# Single-residue swaps in a minibinder against a Roadblock/LAMTOR2 domain protein

The target was a Roadblock/LAMTOR2 domain-containing protein from Methylocystaceae.

Target sequence: MPTAGKREPAMSRLDEMNKILRKMQSDSPGVEASALISEDGLMIASALTPDLDETRVAGMTATLLNLGTRAAVELARGEVKEVIIRGENGYAVMIDAGRGIMLLALANETSKLGLIFFDMHEAIRSLKKVL

Starting minibinder sequence: DSTLEFIISIIEQNKNAQQLLNARGFHQSMYDFYSRLLRRSGGGDEADSLRYKIRRKQRILDALEPVLERHERERRAAA

Predicted structure:
């Protein structure tokens, strides 16, 4: 007996994803920007600042994941779980959200990496309900 | 597979031709990489995992091609 169950349309899923990203940034003051990006460089949901080019960010994310995947195979480390860049001005953290989707967060230098991880994993728990 | 269907719907609605071209390149690169690994595998669970990854990449590539063809037709019509 079909049709009684509801499956949300793609636009409603996108709205839910945007809400989750905004909530994560609100709960984590050091997180300046975030995005949900497919492993293949497709921007799915974006809470990036206007100075960041979505196409370049998505492409850089996919490049890092592709290189990381190849490196993990070569070095016998298994599946890539996360990629962390620690720069002079802060962090770029990419965590596997499942099913070929990556969560990206950009955090300032004063952020504590452990808290960034905690908040990102909380967001991923919420995202998995929509994915 | 509802996630894969969702990603395909994102592709079909995406108006950013450069992002889609990038995605095709990344997909093809990883498709080729996994294919080489599959040829060298000894079978079993590792080969099954690689076949799944390859099949998933193929479905995304199949979704990208009609959209990219449409963008190319529109570019030529505007020239």
């Amino acid at each position: 007996m079909p049709t009684a169950g509801k499956r949300e349309p793609a636009m409603s899923r996108l709205d839910e994803m945007n809400k989750i990203l905004r909530k994560m940034q609100s709960d984590s003051p050091g997180v300046e920007a975030s995005a949900l990006i497919s492993e293949d460089g497709l921007m799915i949901a974006s809470a990036l600042t206007p100075d960041l080019d979505e196409t370049r960010v998505a492409g850089m994310t996919a490049t890092l994941l592709n290189l990381g995947t190849r490196a993990a195979v070569e070095l016998a480390r298994g599946e890539v779980k996360e990629v962390i860049i620690r720069g002079e001005n802060g962090y770029a953290v990419m965590i596997d959200a499942g099913r070929g989707i990556m969560l990206l967060a950009l955090a300032n230098e004063t952020s504590k990496l452990g808290l960034i991880f905690f908040d990102m994993h909380e967001a991923i728990r919420s995202l998995k309900k929509v994915l | 597979d509802s996630t894969l269907e969702f990603i395909i719907s994102i592709i079909e609605q995406n108006k950013n031709a450069q992002q889609l071209l990038n995605a095709r390149g990344f997909h093809q690169s990883m498709y080729d990489f996994y294919s080489r690994l599959l040829r060298r595998s000894g079978g079993g669970d590792e080969a099954d995992s690689l076949r799944y990854k390859i099949r998933r990449k193929q479905r995304i590539l199949d979704a990208l091609e009609p959209v990219l063809e449409r963008h190319e037709r529109e570019r030529r019509a505007a020239a």

All structures and binding outcomes were predicted by computation, and none was measured experimentally.

## Trial 1: Y34T

The Y34T variant was predicted to bind about as well as the reference, meaning the best design so far, here the starting one. In binder helix 2, Y34 had only grazed target T69, and threonine made no steady contact. The salt bridge from binder K57 to target D40 also disappeared. Neither contact seemed essential, and the reference was unchanged.

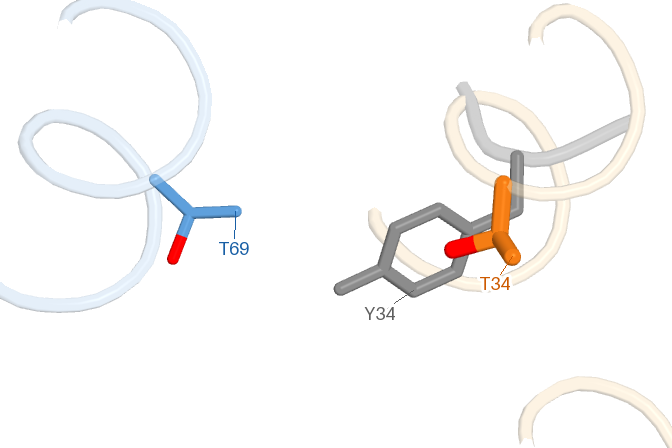
The Y34T site with target T69, showing the old side chain in gray, the new one in orange and the target in blue. These views use one predicted model apiece and draw its polar contacts as dashes; the discussion ignores those that don't recur across predictions.

## Trial 2: N22V

For N22V, the modelled consequence for complex formation was a loss. N22, in binder helix 2, had only brushed target T55, yet the valine variant could not be placed reliably on the target. Valine is a poor helix former and lacks the polar amide, but the contacts left the cause unresolved. The swap was dropped.

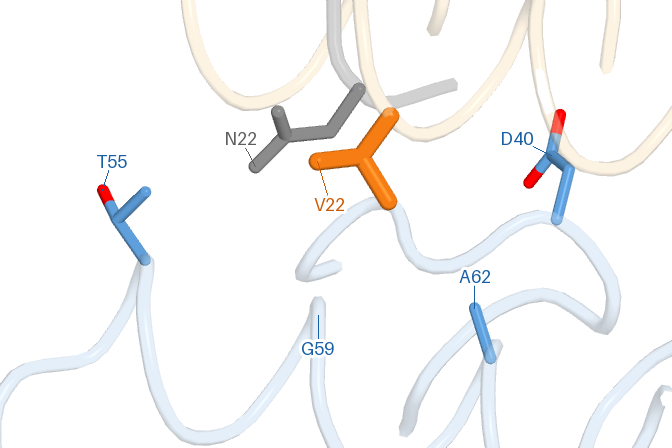
The N22V site with target D40, T55, G59 and A62.

## Trial 3: L20N

With L20N in place, predicted binding fell sharply, and the swap was discarded. L20, in binder helix 2, had made marginal contact with target L42, and the variant had no dependable bound structure. So light a contact hardly explained the loss; leucine may have supported the binder's own fold in a way polar asparagine could not.

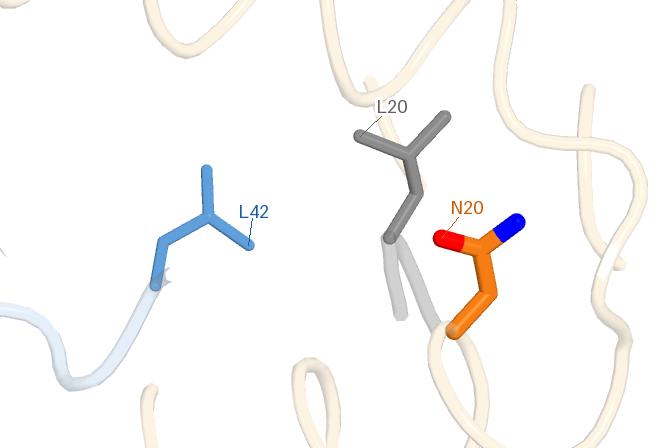
The L20N site with target L42.

## Trial 4: A23R

When A23R was evaluated, the binder was predicted to bind far more weakly than the reference. A23, in binder helix 2, had rested against target L42, whereas the arginine variant yielded no trustworthy pose. A long side chain probably could not fit where a methyl group had sat, even with acidic target residues nearby. Alanine was retained.

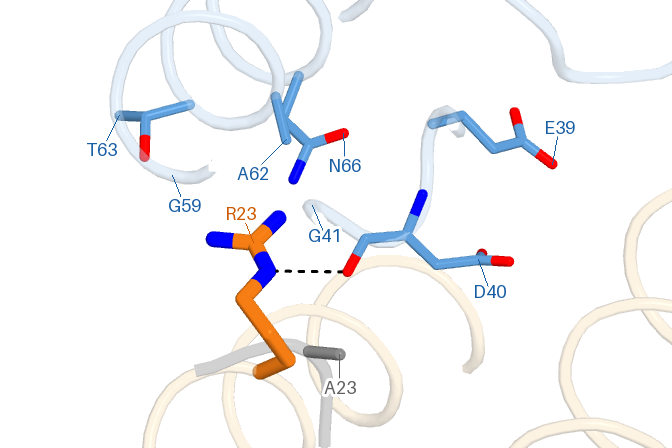
The A23R site with target E39, D40, G41, G59, A62, T63 and N66.

## Trial 5: M30G

Computed binding after M30G was on par with that of the reference, which stayed in place. M30, in binder helix 2, had lain against target N66 and T69, and glycine kept no steady contact. Packing on these polar residues apparently contributed little.

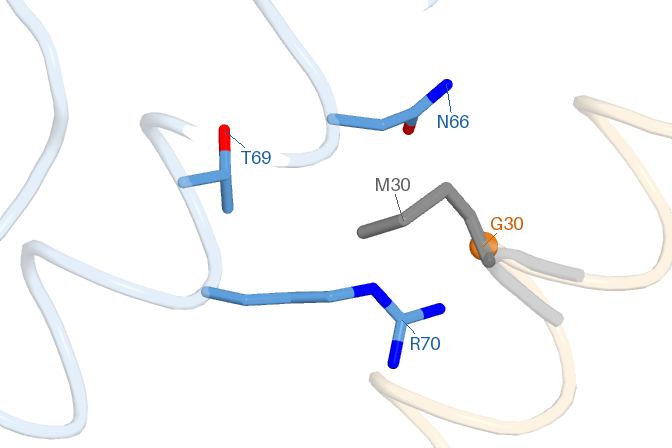
The M30G site with target N66, T69 and R70.

## Trial 6: F26L

Set against the reference, the F26L variant was an equivalent binder in the predictions and was not adopted. The ring of F26, in binder helix 2, had covered target D40, G59, A62 and T63, while leucine reached only T63. A smaller hydrophobic side chain thus seemed sufficient on this patch.

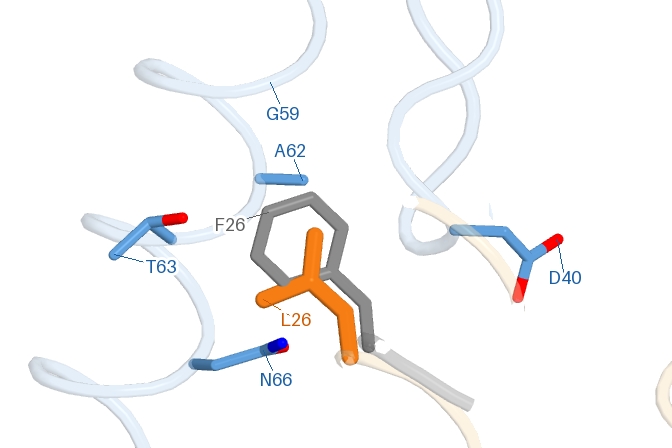
The F26L site with target D40, G59, A62, T63 and N66.

## Trial 7: S29D

S29D made no appreciable difference to predicted complex formation and was not carried forward. S29, in binder helix 2, had hydrogen-bonded to target R70 through both backbone and side chain. Aspartate kept only the backbone bond and, despite its complementary charge, formed no salt bridge.

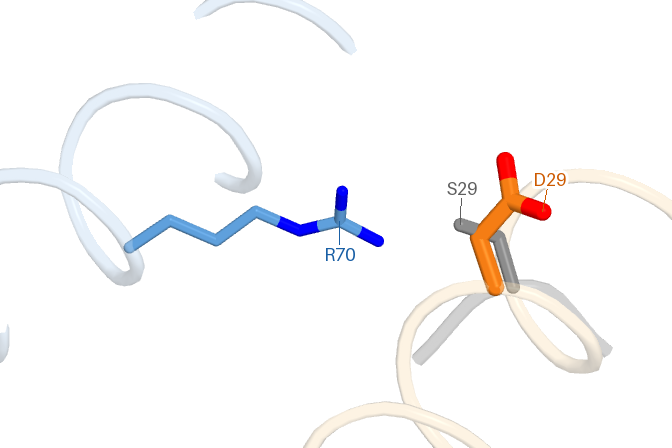
The S29D site with target R70.

## Trial 8: F6L

With F6L in place, predicted binding rose, and this variant became the reference. F6, in binder helix 1, had packed against target R13, M17 and I44; leucine kept R13 and M17 but no longer reached I44. Since the gain came with less contact, the branched side chain may simply have fitted this largely nonpolar site better than the rigid ring.

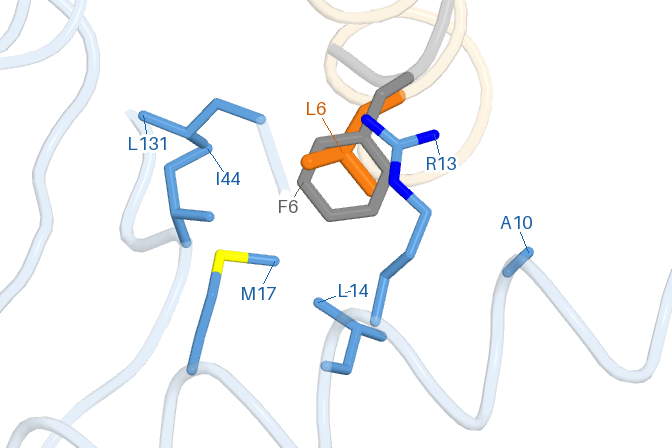
The F6L site with target A10, R13, L14, M17, I44 and L131.

## Trial 9: S9E

Evaluation of S9E gave a binder expected to bind about as strongly as the F6L reference. S9, in binder helix 1, had no steady partner, and glutamate reached target A10. This added contact, which offered the charge nothing to pair with, appeared to matter little. Serine was kept.

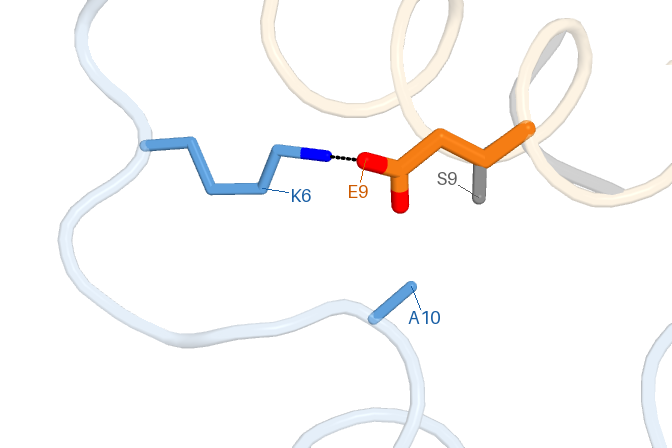
The S9E site with target K6 and A10.

## Trial 10: Y31H

Predicted binding after Y31H was worse than that of the reference, and the swap was rejected. Neither residue at this position in binder helix 2 made steady contact with the target, so the interface offered no explanation. Tyrosine may have helped hold the binder's helices together.

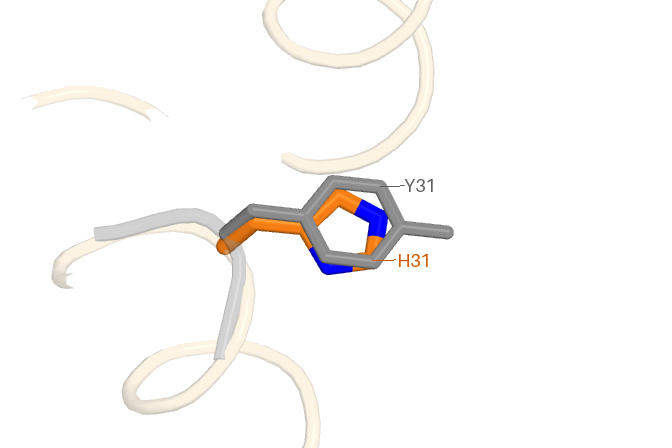
The Y31H site, with no target residue close enough to be drawn.

## Trial 11: A23L

The A23L variant was modelled as a far weaker binder than the reference and was set aside. In the reference, binder A23 sat against target D40 and L42; with leucine, no reliable complex emerged. Both a charged and a hydrophobic replacement had now been costly, which pointed to size as the constraint where helix 2 met this target loop.

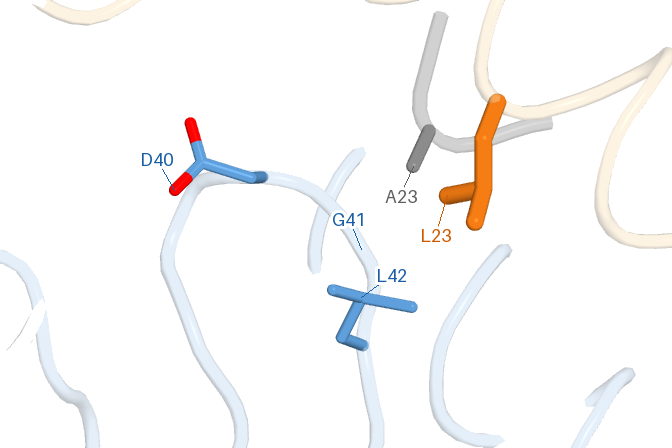
The A23L site with target D40, G41 and L42.

## Trial 12: E69A

For E69A, the computed consequence for complex formation was essentially none, and the reference stood. This position in binder helix 3 had no steady target contact as either glutamate or alanine, consistent with a charge lying too far from the interface to matter.

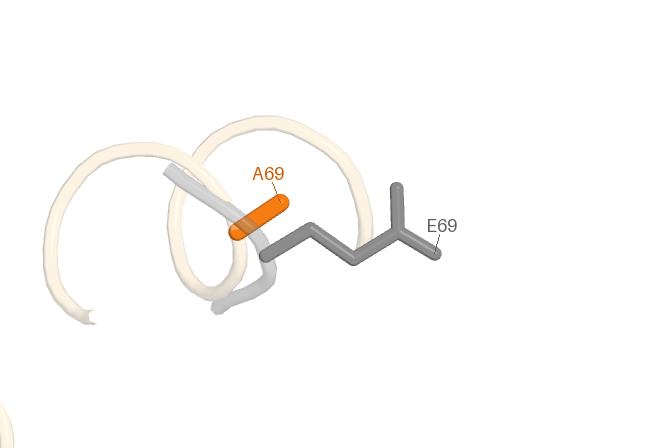
The E69A site, with no target residue near enough to be drawn.

## Trial 13: L6M

With L6M in place, predicted binding dropped steeply, so leucine stayed. Binder L6 had contacted target R13 and M17, whereas methionine met R13, I44 and L131. Elsewhere, binder I11 left target L42, and the hydrogen bonds from binder N16 to target T55 and from binder Q19 to the target M43 backbone were lost. New packing of binder I10, Q19 and F26 on target L42, T55 and E39, respectively, did not compensate.

The unbranched side chain seemed to have shifted the binder. With leucine ahead of both phenylalanine and methionine, shape probably mattered more than hydrophobicity alone.

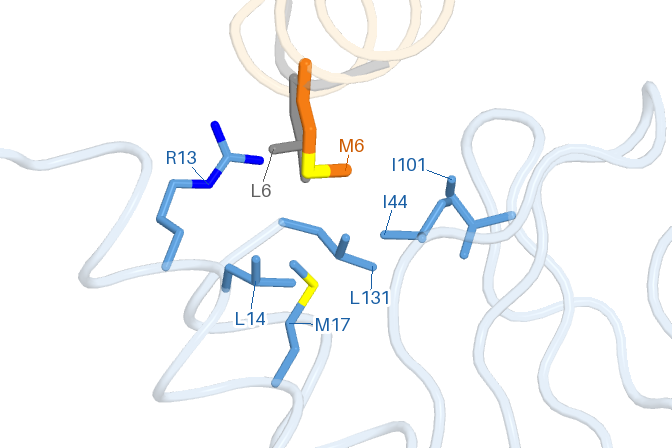
The L6M site with target R13, L14, M17, I44, I101 and L131.

## Trial 14: Q19G

On evaluation, Q19G was predicted to bind more weakly than the reference and was not kept. Q19, in binder helix 2, had packed against target L42 and hydrogen-bonded to the backbone of target M43. Glycine only skimmed target L42 and T55. Losing the amide's anchor on the loop was a likely cause, although glycine could also have loosened the helix.

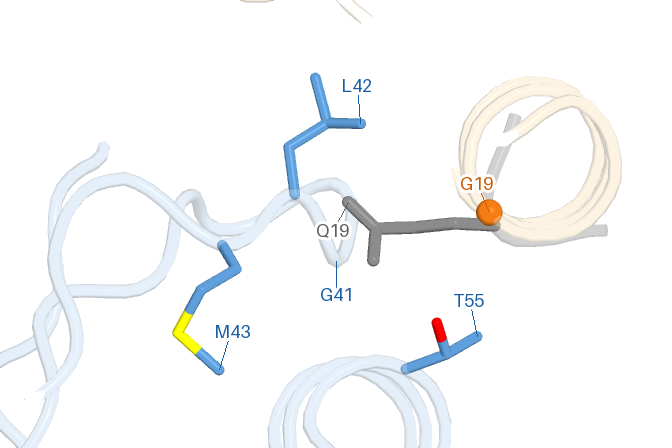
The Q19G site with target G41, L42, M43 and T55.

## Trial 15: T3Y

Modelled binding after T3Y was poorer than that of the reference, which was retained. Threonine and tyrosine at this position in binder helix 1 both contacted target R99 and I101, but in the variant binder I7 lost its packing on I101. The ring may have held the helix away from that hydrophobic residue.

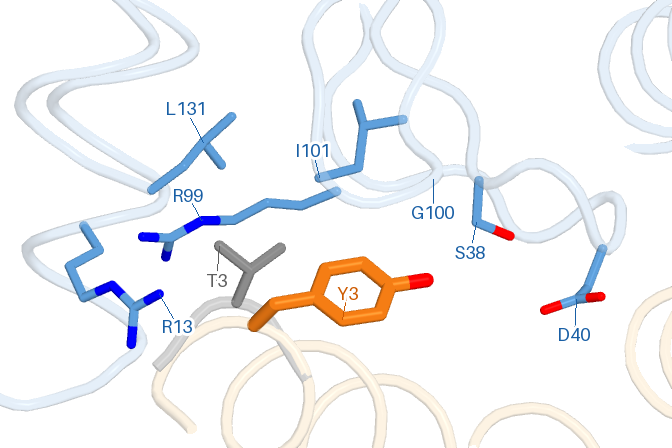
The T3Y site with target R13, S38, D40, R99, G100, I101 and L131.

## Trial 16: T3I

Compared with the reference, the T3I variant was a much weaker binder in the predictions and was discarded. Binder T3 had nestled against target R99 and I101, but isoleucine gave no credible pose. Because it fared worse than the larger tyrosine, bulk alone was an unlikely explanation. Threonine's combination of small size and a hydroxyl near the helix start may have mattered.

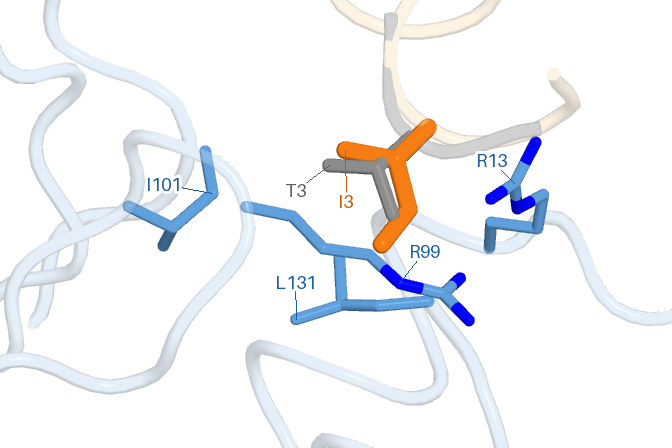
The T3I site with target R13, R99, I101 and L131.

## Trial 17: H27A

H27A brought a large gain in predicted complex formation, and the variant, which also carried F6L, became the reference. H27, in binder helix 2, had hydrogen-bonded to target D40 in the starting design but only grazed it after F6L. Alanine's contact was similarly faint, while binder Q18 gained packing on target T55. These small changes did not fully explain the gain. Removing an underused imidazole may have let the helix settle closer, and alanine also favors helical structure.

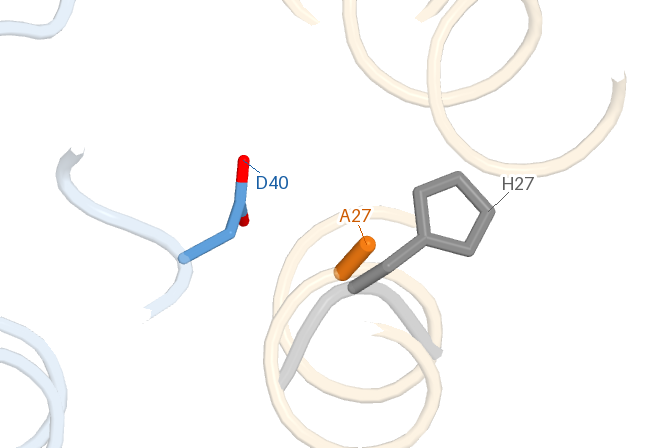
The H27A site with target D40.

## Trial 18: F33S

With F33S in place, predicted binding fell below that of the new reference, and the swap was dropped. F33, in binder helix 2, had packed against target R70 and V73; serine made only glancing contact with these and T69. Binder F26 and M30 gained packing on target G41 and L65, respectively, and binder Y34 hydrogen-bonded to target E39. However, binder N16 and Q18 lost their contacts with target T55, and binder Q19 lost its bond to the target M43 backbone. The ring probably helped position the whole helix.

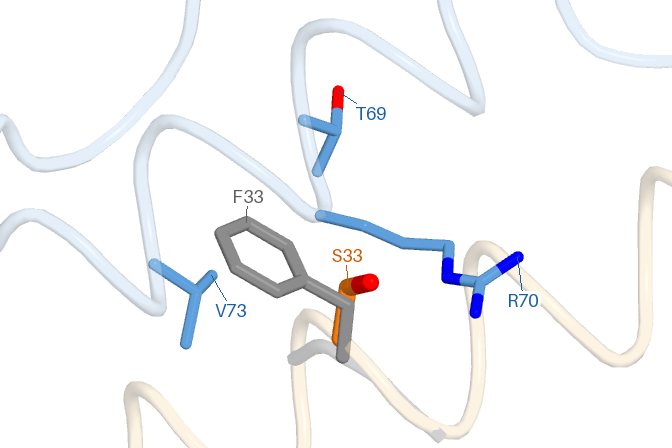
The F33S site with target T69, R70 and V73, with the old binder laid onto the new pose.

## Trial 19: I10V

When I10V was evaluated, the binder was expected to bind about as strongly as the reference, which it did not replace. Both side chains at this position in binder helix 1 packed against target I44, suggesting that the extra carbon was dispensable. Binder Q19 gained packing and a hydrogen bond with target T55, while binder T3 lost contact with target L131.

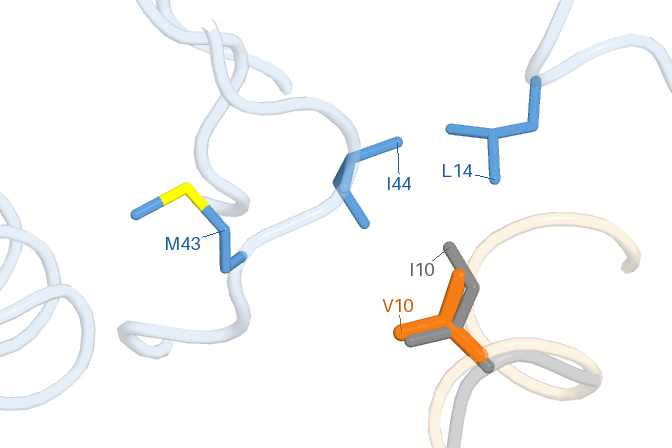
The I10V site with target L14, M43 and I44.

## The design carrying F6L and H27A

The best design overall combined F6L and H27A. It was predicted to bind far better than the starting design, and its interface was modelled with confidence.

Final sequence: DSTLELIISIIEQNKNAQQLLNARGFAQSMYDFYSRLLRRSGGGDEADSLRYKIRRKQRILDALEPVLERHERERRAAA

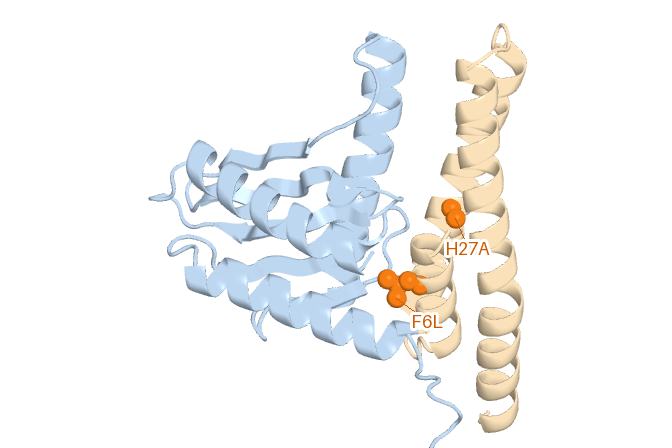
The whole final complex, with the target in pale blue, the binder in pale orange and the side chains that differ from the start as orange spheres.

## What the predictions favored for this target

In binder helix 1, the predictions favored leucine at position 6, against target R13, L14 and M17, and threonine at position 3, against target R99, I101 and L131. Isoleucine or valine served equally at position 10 on target I44.

In helix 2, they favored alanine at positions 23 and 27 beside the target loop containing D40 and L42, glutamine at 19 to bond with the target M43 backbone, and phenylalanine at 33 over target R70 and V73. Binder L20, N22 and Y31 were worth keeping despite little or no direct contact, whereas positions 9, 26, 29, 30, 34 and 69 tolerated the swaps tried. Salt bridges from binder D1, K53 and K57 to target R99, E79 and E39/D40, respectively, were present, but those binder residues were never varied.

The changes to avoid, according to the predictions, were bulk at position 23, methionine at 6, tyrosine or isoleucine at 3, and stripping back the side chains at 19 or 33. Both predicted gains came from smaller side chains, suggesting that this target rewarded a close fit more than added bulk.